# Reworking a three-helix minibinder against a P27 family phage terminase small subunit

The target is the P27 family phage terminase small subunit from Rhodobacterales, possibly just one domain of it. In tailed phages, the small subunit helps recognize the viral DNA that is to be packaged.

Target sequence: MVPLAEDGAQLHNLEERARVRLDEIRPEGLTGQLRWTFDRLALPLCHPTVDRLKPSNVFMFRQLCAAVVRHDRLTLELEELGETYESQTRNGKQIKARPEVAQLNETFRQIRALANDFGMTPAAERGLSSGGQMGFSFPDPNSPEGYLT

The binder is an 85-residue minibinder: a loose N-terminal stretch, then three helices.

Starting design: SPADDDGRAAGEPVPPLVLTLALNAQLRMLPNIEELSDEEVVERYLDYVRRLFGPEVAESIARRLRRLLRRVVRAVKRARRRARQ

Computed backbone of the complex, before any changes:
């Protein structure tokens, strides 16, 4: 007896359509971490029930993915180098923040703004009138319960 | 090496920001979650994580974050009910 596969076949069909759409809309020249990140973040937006990526906005989505890759790289660099360094002044040595700290913070702000435009933030559910959080909070080193709230 | 340009090496953890963004995008794939139990929605989330990041990541997320997933599901259902007033 062959079981009815309509639910399973429909899910495979929808996912295959999302993959086809992803291949059609992906900008040229994506490699490495940027390609890996783009494919994983774009795929849910290419799902037929969402269909959020268009030629008109895919470049901005690429910029979101690039910012995410940059944020990950800056995080790793600061873990290795530390967030401060000594600088020589006329009055002796001073402790200063590395410029990568400011770059990390600016990159995170860019990520939040772009993610909001694509409905990828907790408060970005478009078409809903709600006062509550509706998603997963971004990671916050000062809030160990970020995933619980 | 070409392995350095393949994205993620075997065993390298998924960055939390990538995971967070992917999970939030997936919330938009489920417009009818009120027709499903909280557990059914959580299982669909975990199935999607498995398809995006592989079974080991999905099992880790299931063990660590199942309670969080349920809490997010309930919050979304509450918000969608209020929007229908």

Nothing here was tested at the bench: the structures are computed, and so is every effect on binding.

In the starting model, the binder's N-terminal loop ran past the target's W36, with R8, V14 and P15 all resting against that ring. Helix 1 did most of the central work. Its L17, L21, A25 and M29 met a largely nonpolar strip of the target that included H71, I111, L41, M120, P44 and V50, while N24 hydrogen-bonded through its side chain to the target's backbone. Helix 2 added a salt bridge from R51 to target E15, plus F53 against W36 and R40. Helix 3 leaned on the target's C-terminal segment around M134 and F136.

Each variant below carried its substitutions on the parent sequence, meaning the best design up to that point. Most variants changed two residues at once, so blame and credit are often shared.

## Y45G and A75S

Y45G with A75S likely left complex formation unaffected, so the parent sequence stayed as it was. Y45, on helix 2, had rested on target F136, and glycine has no side chain to replace that contact. A75, on helix 3, only grazed target Q133, and serine did little more there. Binder L17 picked up target P139, which may have made up for some of the lost aromatic contact.

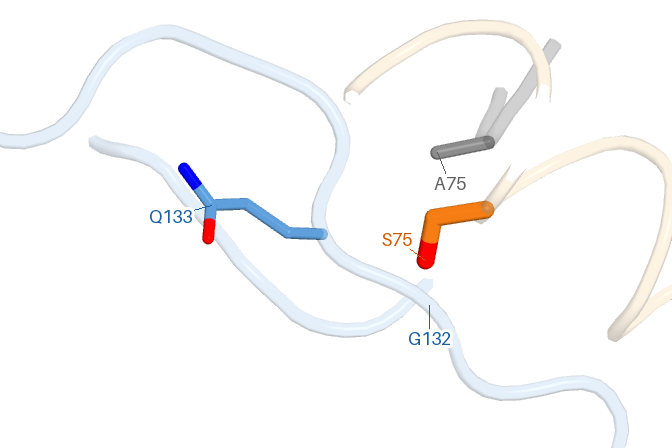
Close-up of A75S near target G132 and Q133, with the old side chain in gray, the new one in orange and the target's residues in blue. The close-ups each come from a single predicted structure, whose polar contacts are dashed; the text goes by what most predictions agree on, which may be fewer bonds.

## V18Q and R80N

The V18Q/R80N change seems to hurt, and the predicted loss was large. The parent was kept. V18 sat on helix 1 against target W36, whereas R80, on helix 3, had no lasting contact. With both substitutions the model found no placement it could trust, so there are no new contacts to read. A plausible reason is that glutamine's polar amide suits the face of a tryptophan less well than valine does, though R80N was never separated from it.

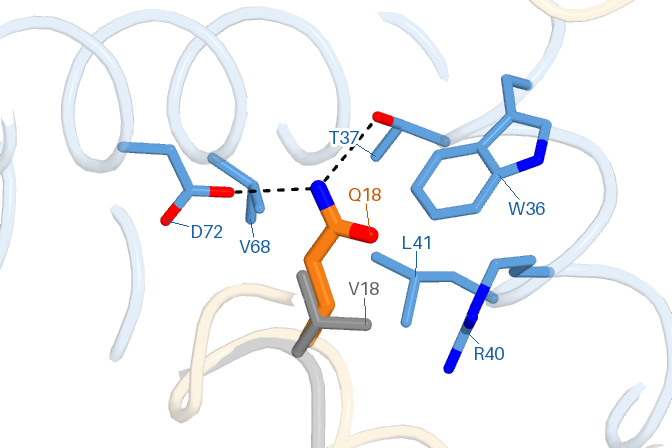
Close-up of V18Q, with target W36, T37, R40, L41, V68 and D72 drawn.

## N24H and R28Q

Once the N24H/R28Q variant was adopted, the binder was predicted to bind the target more tightly, and it became the new parent sequence. Both residues are on helix 1. N24 gave up its side-chain hydrogen bonds to the backbone of target M120 and F136, and H24 instead lay against M120, T121 and P122. R28 had made only light contact with the target. Q28 packed against V50 and G119, hydrogen-bonded to target R52, and reached the backbone of F118 and G119 with its side chain. The gain probably owes something to a neutral, polar side chain suiting the neighborhood of a target arginine better than a second positive charge. The binder also shifted, and V18, L23 and L69 lost contacts, so the pair has to share the credit.

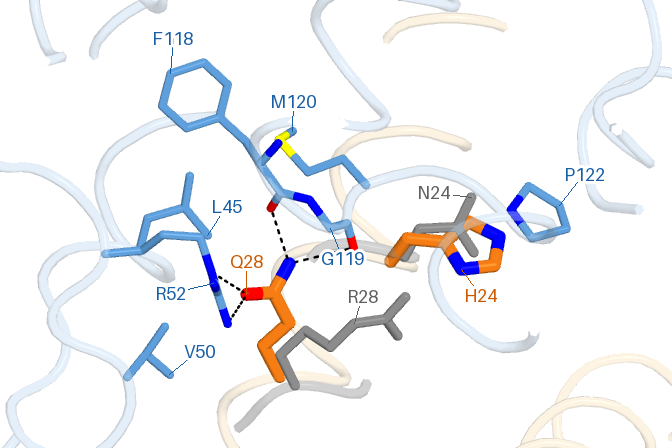
Close-up of N24H and R28Q, with target L45, V50, R52, F118, G119, M120 and P122 drawn.

## L23Q and R51K

Binder with L23Q and R51K: predicted to be a comparable hit to the parent sequence, which was retained. L23, on helix 1, had no steady partner by this stage, and Q23 merely brushed target F138. On helix 2, R51 held a salt bridge with target E15 while sitting near the like-charged R19. K51 kept the salt bridge. Since lysine preserves the positive charge, a flat result is unsurprising.

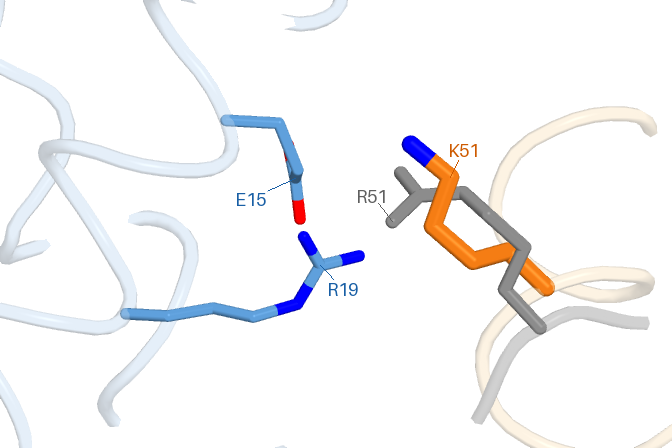
Close-up of R51K beside target E15 and R19.

## F53V and L68R

The F53V/L68R variant was built from the parent sequence. Toward the target, it was predicted to be much the weaker binder, so it was dropped. F53, on helix 2, had packed against target W36 and R40, and V53 held no steady contact. On helix 3, L68 had been idle, while R68 gained a side-chain hydrogen bond to the backbone of target T149. The pose moved as well: V18 regained W36, but M29 lost V50. Losing the large aromatic side chain at 53 may be what cost the most, but L68R came along with it and cannot be cleared.

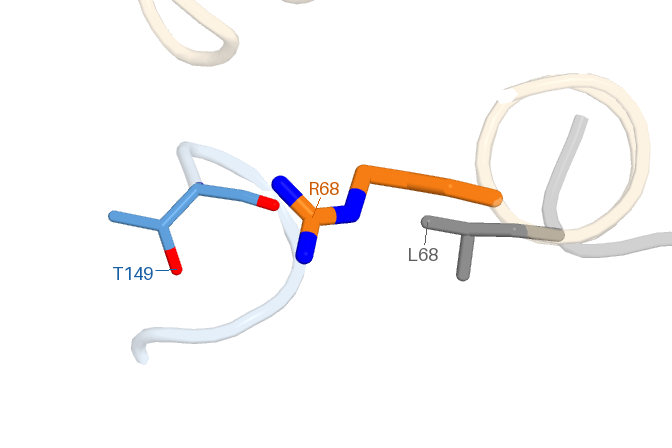
Close-up of L68R near target T149, with the old binder laid onto the new pose.

## R8K and R64K

Comment attached to R8K with R64K: seems not to matter for binding, as far as the prediction goes. The parent carried on unchanged. R8, in the N-terminal loop, had packed on target W36 and formed a salt bridge with D72. K8 kept the tryptophan contact but lost the salt bridge. R64, on helix 3, touched nothing steadily in either form. The salt bridge to D72 may therefore be worth little, at least while a positive charge remains at position 8.

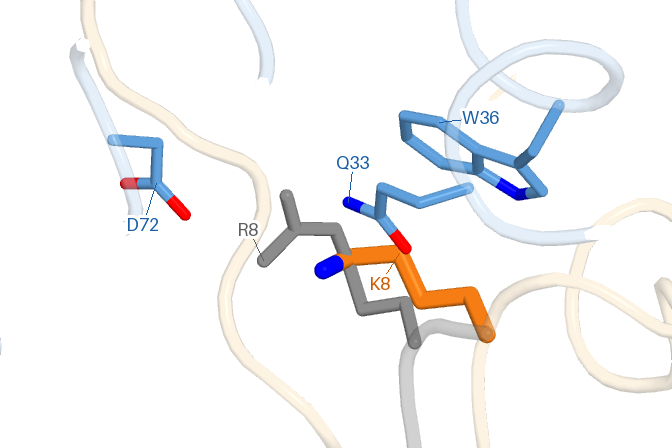
Close-up of R8K, with target Q33, W36 and D72 drawn.

## D5E and Q28R

D5E with Q28R likely disfavored complex formation, and strongly. The parent stayed. D5, in the N-terminal loop, had no steady contact as either aspartate or glutamate, although nearby G7 gained a backbone hydrogen bond to target Q33. At position 28, on helix 1, the arginine kept only G119. It lost V50 and the glutamine's hydrogen bonds, and it sat close to target R52. Repulsion between two positive charges is a reasonable explanation, with D5E as an untested accomplice.

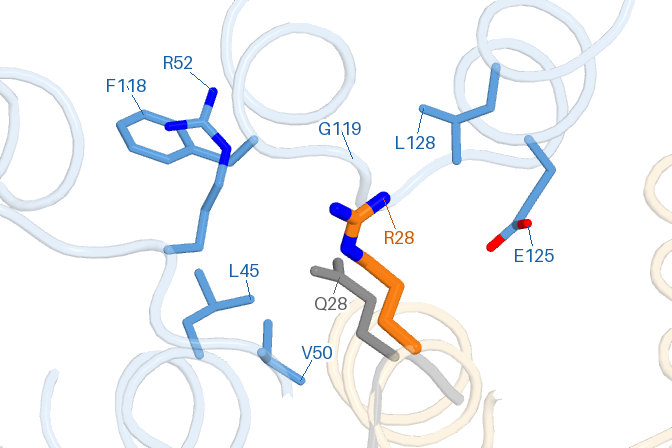
Close-up of Q28R, with target L45, V50, R52, F118, G119, E125 and L128 drawn.

## Q28R and M29I

The Q28R/M29I change seems to hurt, again with a large predicted drop, and it was not carried forward. This time R28 held on to V50, G119 and a side-chain hydrogen bond to the backbone of F118, but it still sat near target R52 and had lost its hydrogen bond to it. Next door on helix 1, M29 had covered target P44, H47 and V50, and I29 covered only the first two. The same charge clash may apply, since Q28R is what this variant shares with the previous one.

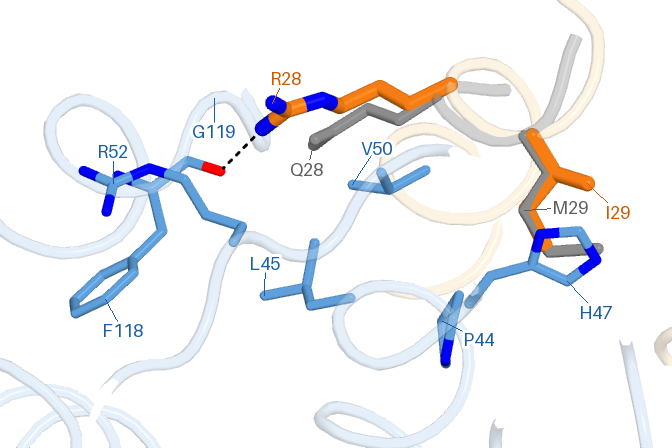
Close-up of Q28R and M29I, with target P44, L45, H47, V50, R52, F118 and G119 drawn.

## R8V and P15R

With R8V and P15R adopted together, the binder was predicted to bind the target far more loosely, so the parent was left alone. Both positions are in the N-terminal loop. V8 stayed on target W36 but could not keep R8's salt bridge with D72. P15 had packed on D72, and so did R15. The pose shifted, with L17 gaining target V68 and M29 losing V50. These contacts don't account for so large a drop: R8K had also lost the D72 salt bridge, at no predicted cost.

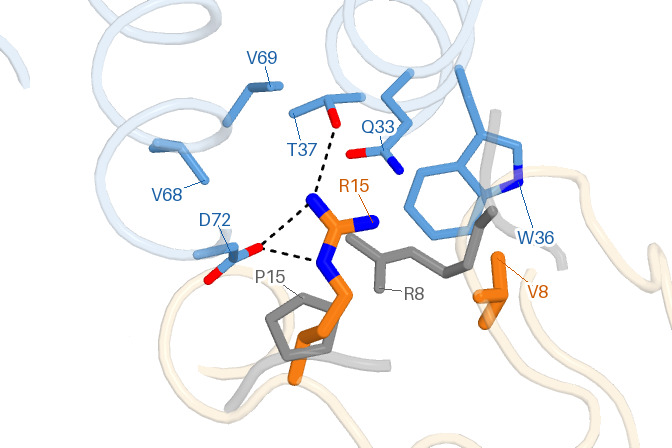
Close-up of P15R and R8V, with target Q33, W36, T37, V68, V69 and D72 drawn.

## V14M and L21F

Binder with V14M and L21F: a far weaker predicted hit than the parent sequence, which was kept. V14, in the loop, had rested on target W36. L21, in the middle of helix 1, had packed between binder and target against L41 and M120. The model could not place the changed binder with confidence, so neither new side chain can be assigned a contact. Phenylalanine may simply be too bulky for the space leucine filled, though V14M could also have contributed.

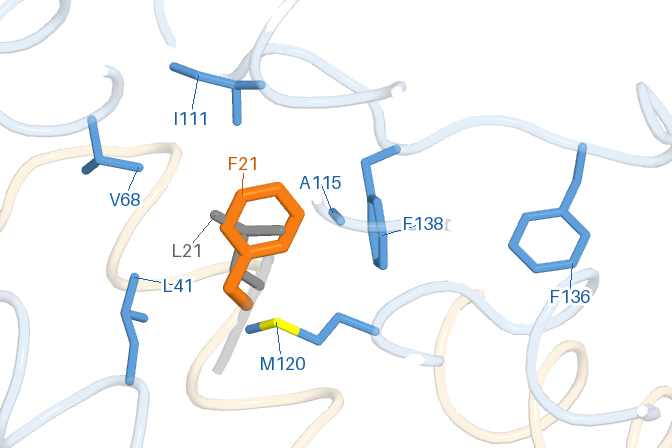
Close-up of L21F, with target L41, V68, I111, A115, M120, F136 and F138 drawn.

## P16F and V72K

The P16F/V72K variant was built from the parent sequence. Toward the target, it was predicted to be neither stronger nor weaker, and the parent was retained. P16, at the start of helix 1, had no steady contact, while F16 packed on target P141 and Y147. V72, on helix 3, was without a lasting partner both before and after becoming lysine. The new aromatic contacts brought no visible gain, and the model doesn't show why.

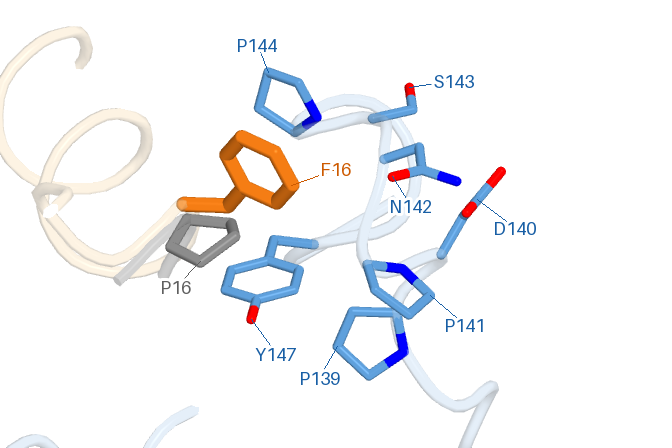
Close-up of P16F, with target P139, D140, P141, N142, S143, P144 and Y147 drawn.

## L17M and V76T

Comment attached to L17M with V76T: seems not to matter for binding, by prediction. The parent stayed in place. L17, on helix 1, had packed on target H71 and I111, and M17 spread further, to V68, F108 and F138. On helix 3, V76 lost its contact with target E125 on becoming threonine, and R80 lost its salt bridge to the same residue. P15, V18 and L65 gained contacts as the pose moved. Gains at one end may have balanced losses at the other.

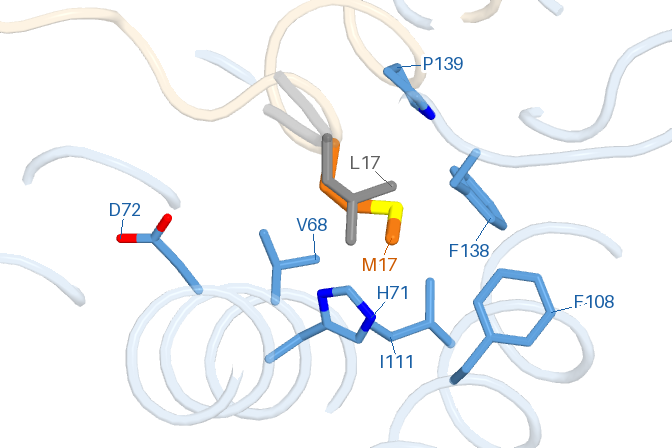
Close-up of L17M, with target V68, H71, D72, F108, I111, F138 and P139 drawn.

## L21Y and L27K

L21Y with L27K likely disfavored complex formation, by a wide margin, so neither substitution was kept. L21 had packed on target L41 and M120, while L27, also on helix 1, had no steady target contact. Once more the model gave no placement worth trusting. Tyrosine is larger than leucine and adds a polar hydroxyl, either of which could be unwelcome at this nonpolar spot. L27K remains a possible contributor.

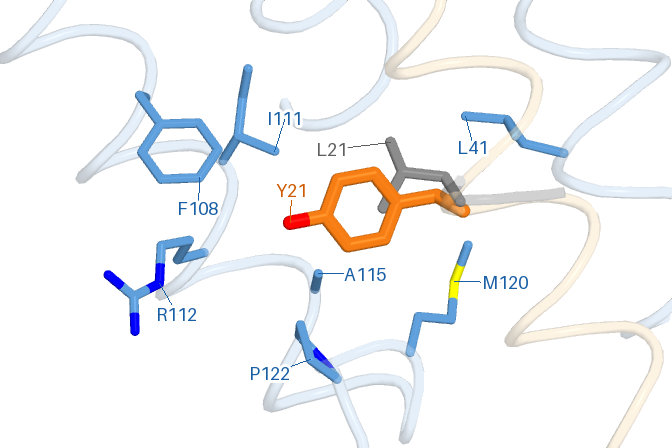
Close-up of L21Y, with target L41, F108, I111, R112, A115, M120 and P122 drawn.

## A3L and D6E

The A3L/D6E change seems to help, according to the prediction, and the variant became the new parent sequence. Both residues are in the N-terminal loop. A3 had touched nothing steadily, but L3 packed against target R40, and D4 gained a backbone hydrogen bond to that same arginine. Position 6 had no steady contact as either acid. The larger side chain at 3 probably helped by giving the loop something to hold, though D6E was not tested apart from it.

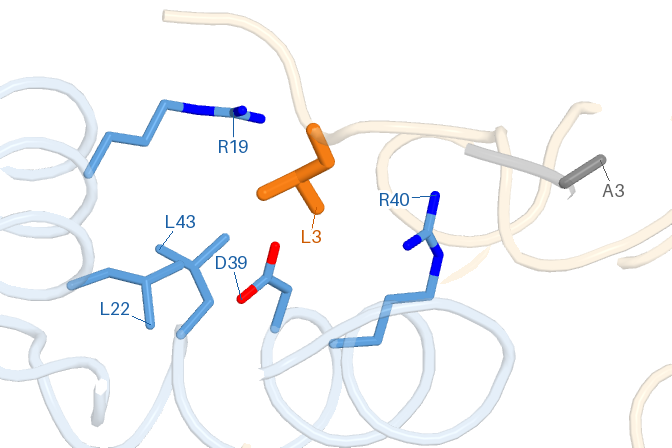
Close-up of A3L, with target R19, L22, D39, R40 and L43 drawn and the old binder laid onto the new pose.

## D5L and M29L

Once D5L and M29L were in place, the binder was predicted to bind the target more loosely, and the parent was kept. D5 now had a salt bridge with target R40, which L5 could only graze. L29 kept P44 and H47 but lost V50. Binder L3 also came away from R40, and A25 from L45. Swapping an acid for a nonpolar side chain beside an arginine probably didn't help, but the two substitutions can't be separated here.

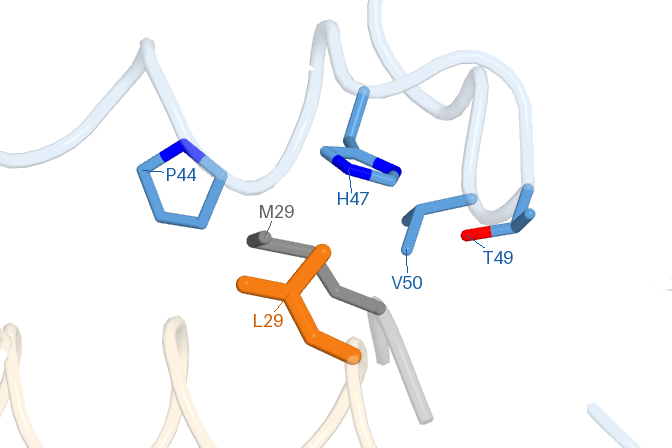
Close-up of M29L, with target P44, H47, T49 and V50 drawn.

## D5L and A22L

Binder with D5L and A22L: a comparable predicted hit to the parent sequence, which remained the base. The D5 salt bridge to target R40 was lost again, along with the R40 contacts of L3 and D4. On helix 1, A22 had only grazed target L41, whereas L22 packed on P44. P15 also met W36, and Q28 met G119. The added nonpolar contact at 22 may have offset the weakened grip on R40.

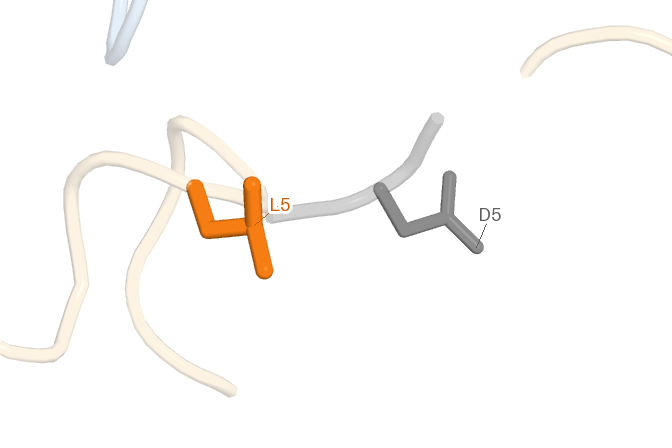
Close-up of D5L, with the old binder laid onto the new pose and no target residue close enough to be drawn.

## T20S and M29L

The T20S/M29L variant was built from the parent sequence. Toward the target, it was predicted to be neither stronger nor weaker, so nothing was carried forward. T20, on helix 1, had packed on target Y147 and hydrogen-bonded to its backbone through its side chain. S20 packed on F138 instead. L29 kept H47 and V50 but let go of P44, and A25 lost L45. Leucine is about as nonpolar as methionine, which may be why position 29 tolerated it here.

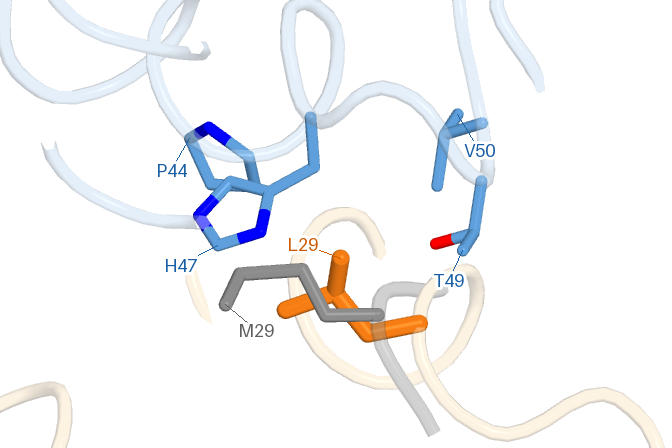
Close-up of M29L, with target P44, H47, T49 and V50 drawn.

## Q26V and L52N

Comment attached to Q26V with L52N: seems to help binding, by prediction, and the variant became the parent sequence. Q26, on helix 1, had barely reached target P44, while V26 packed against it. On helix 2, L52 had packed on target R40 and hydrogen-bonded to it through its backbone. N52 instead hydrogen-bonded to E15 and R19 and packed on L43. The pose shifted, giving R51 a contact with L11 and costing L3 its contact with R40. A nonpolar side chain facing proline and a polar one facing charged residues both make chemical sense, but their shares of the gain are unknown.

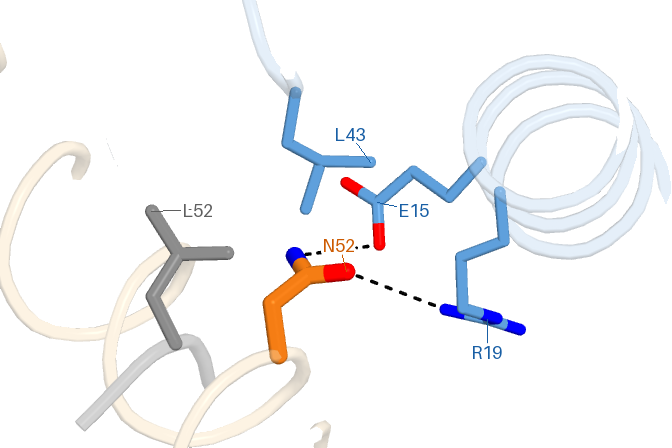
Close-up of L52N, with target E15, R19 and L43 drawn and the old binder laid onto the new pose.

## M29I and R44L

M29I with R44L likely left complex formation unaffected, and the parent sequence stood. I29 kept target H47 and V50 and added P44. On helix 2, R44 had formed a salt bridge with the target's E6, and L44 packed on the target's L4 instead. Trading a charged contact for a nonpolar one may have come out even.

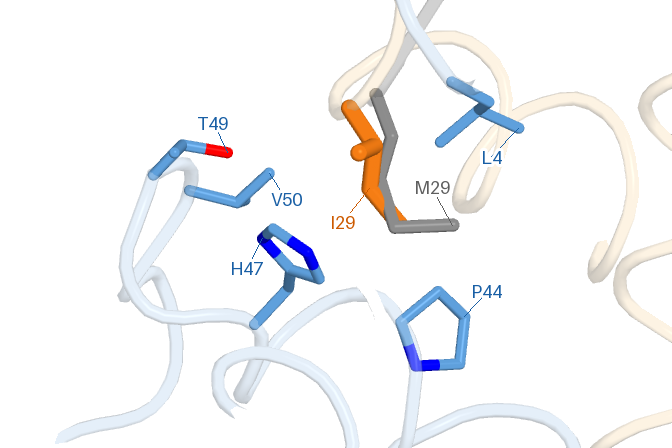
Close-up of M29I, with target L4, P44, H47, T49 and V50 drawn.

## The best design

The best design was therefore the Q26V/L52N variant, which also carried N24H, R28Q, A3L and D6E. It was predicted to bind far better than the starting design, with a confidently modeled interface.

Final design: SPLDDEGRAAGEPVPPLVLTLALHAVLQMLPNIEELSDEEVVERYLDYVRRNFGPEVAESIARRLRRLLRRVVRAVKRARRRARQ

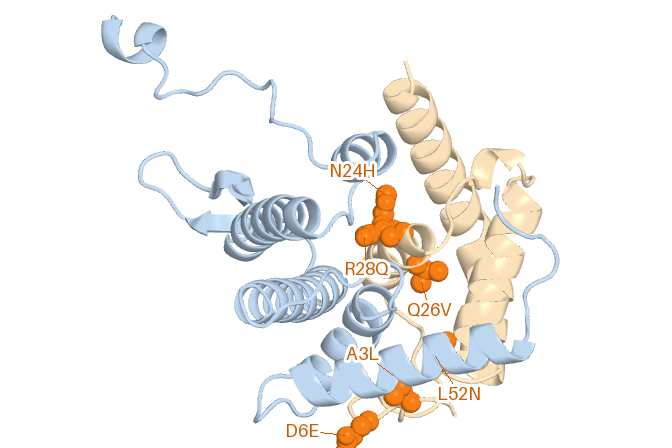
The whole final complex, with the target in pale blue, the binder in pale orange and the side chains that differ from the start shown as orange spheres.

## What this target wants from a binder

The predictions favor a helix 1 with a nonpolar face. L21, against target L41 and M120, looked the least forgiving: both aromatic replacements came with large losses, though each had a companion. V18 is best left small and nonpolar near W36, since glutamine appeared in a badly weakened pair. Position 29 accepted leucine or isoleucine in some pairings, so a medium-sized nonpolar side chain seems to be enough there.

Position 28 wants a neutral, polar side chain. Glutamine arrived with a gain, and both returns to arginine, next to target R52, came with large losses. H24 and V26 suit the M120 to P122 stretch and P44 respectively, but each was tested only as half of a helpful pair.

On helix 2, the predictions favor a positive charge at 51 for target E15, a polar side chain at 52 near E15 and R19, and an aromatic at 53 against R40 and L43. The last two rest on paired substitutions. In the N-terminal loop, a positive charge at 8 is a safe choice, and an acid at 5 can pair with R40, although losing it was harmful in one pairing and neutral in another.

What to avoid, then, is added positive charge near R52, bulky rings at 21 and polar groups at 18. Positions 16, 17, 44, 45 and 76 look freer, since the changes tried there made no predicted difference.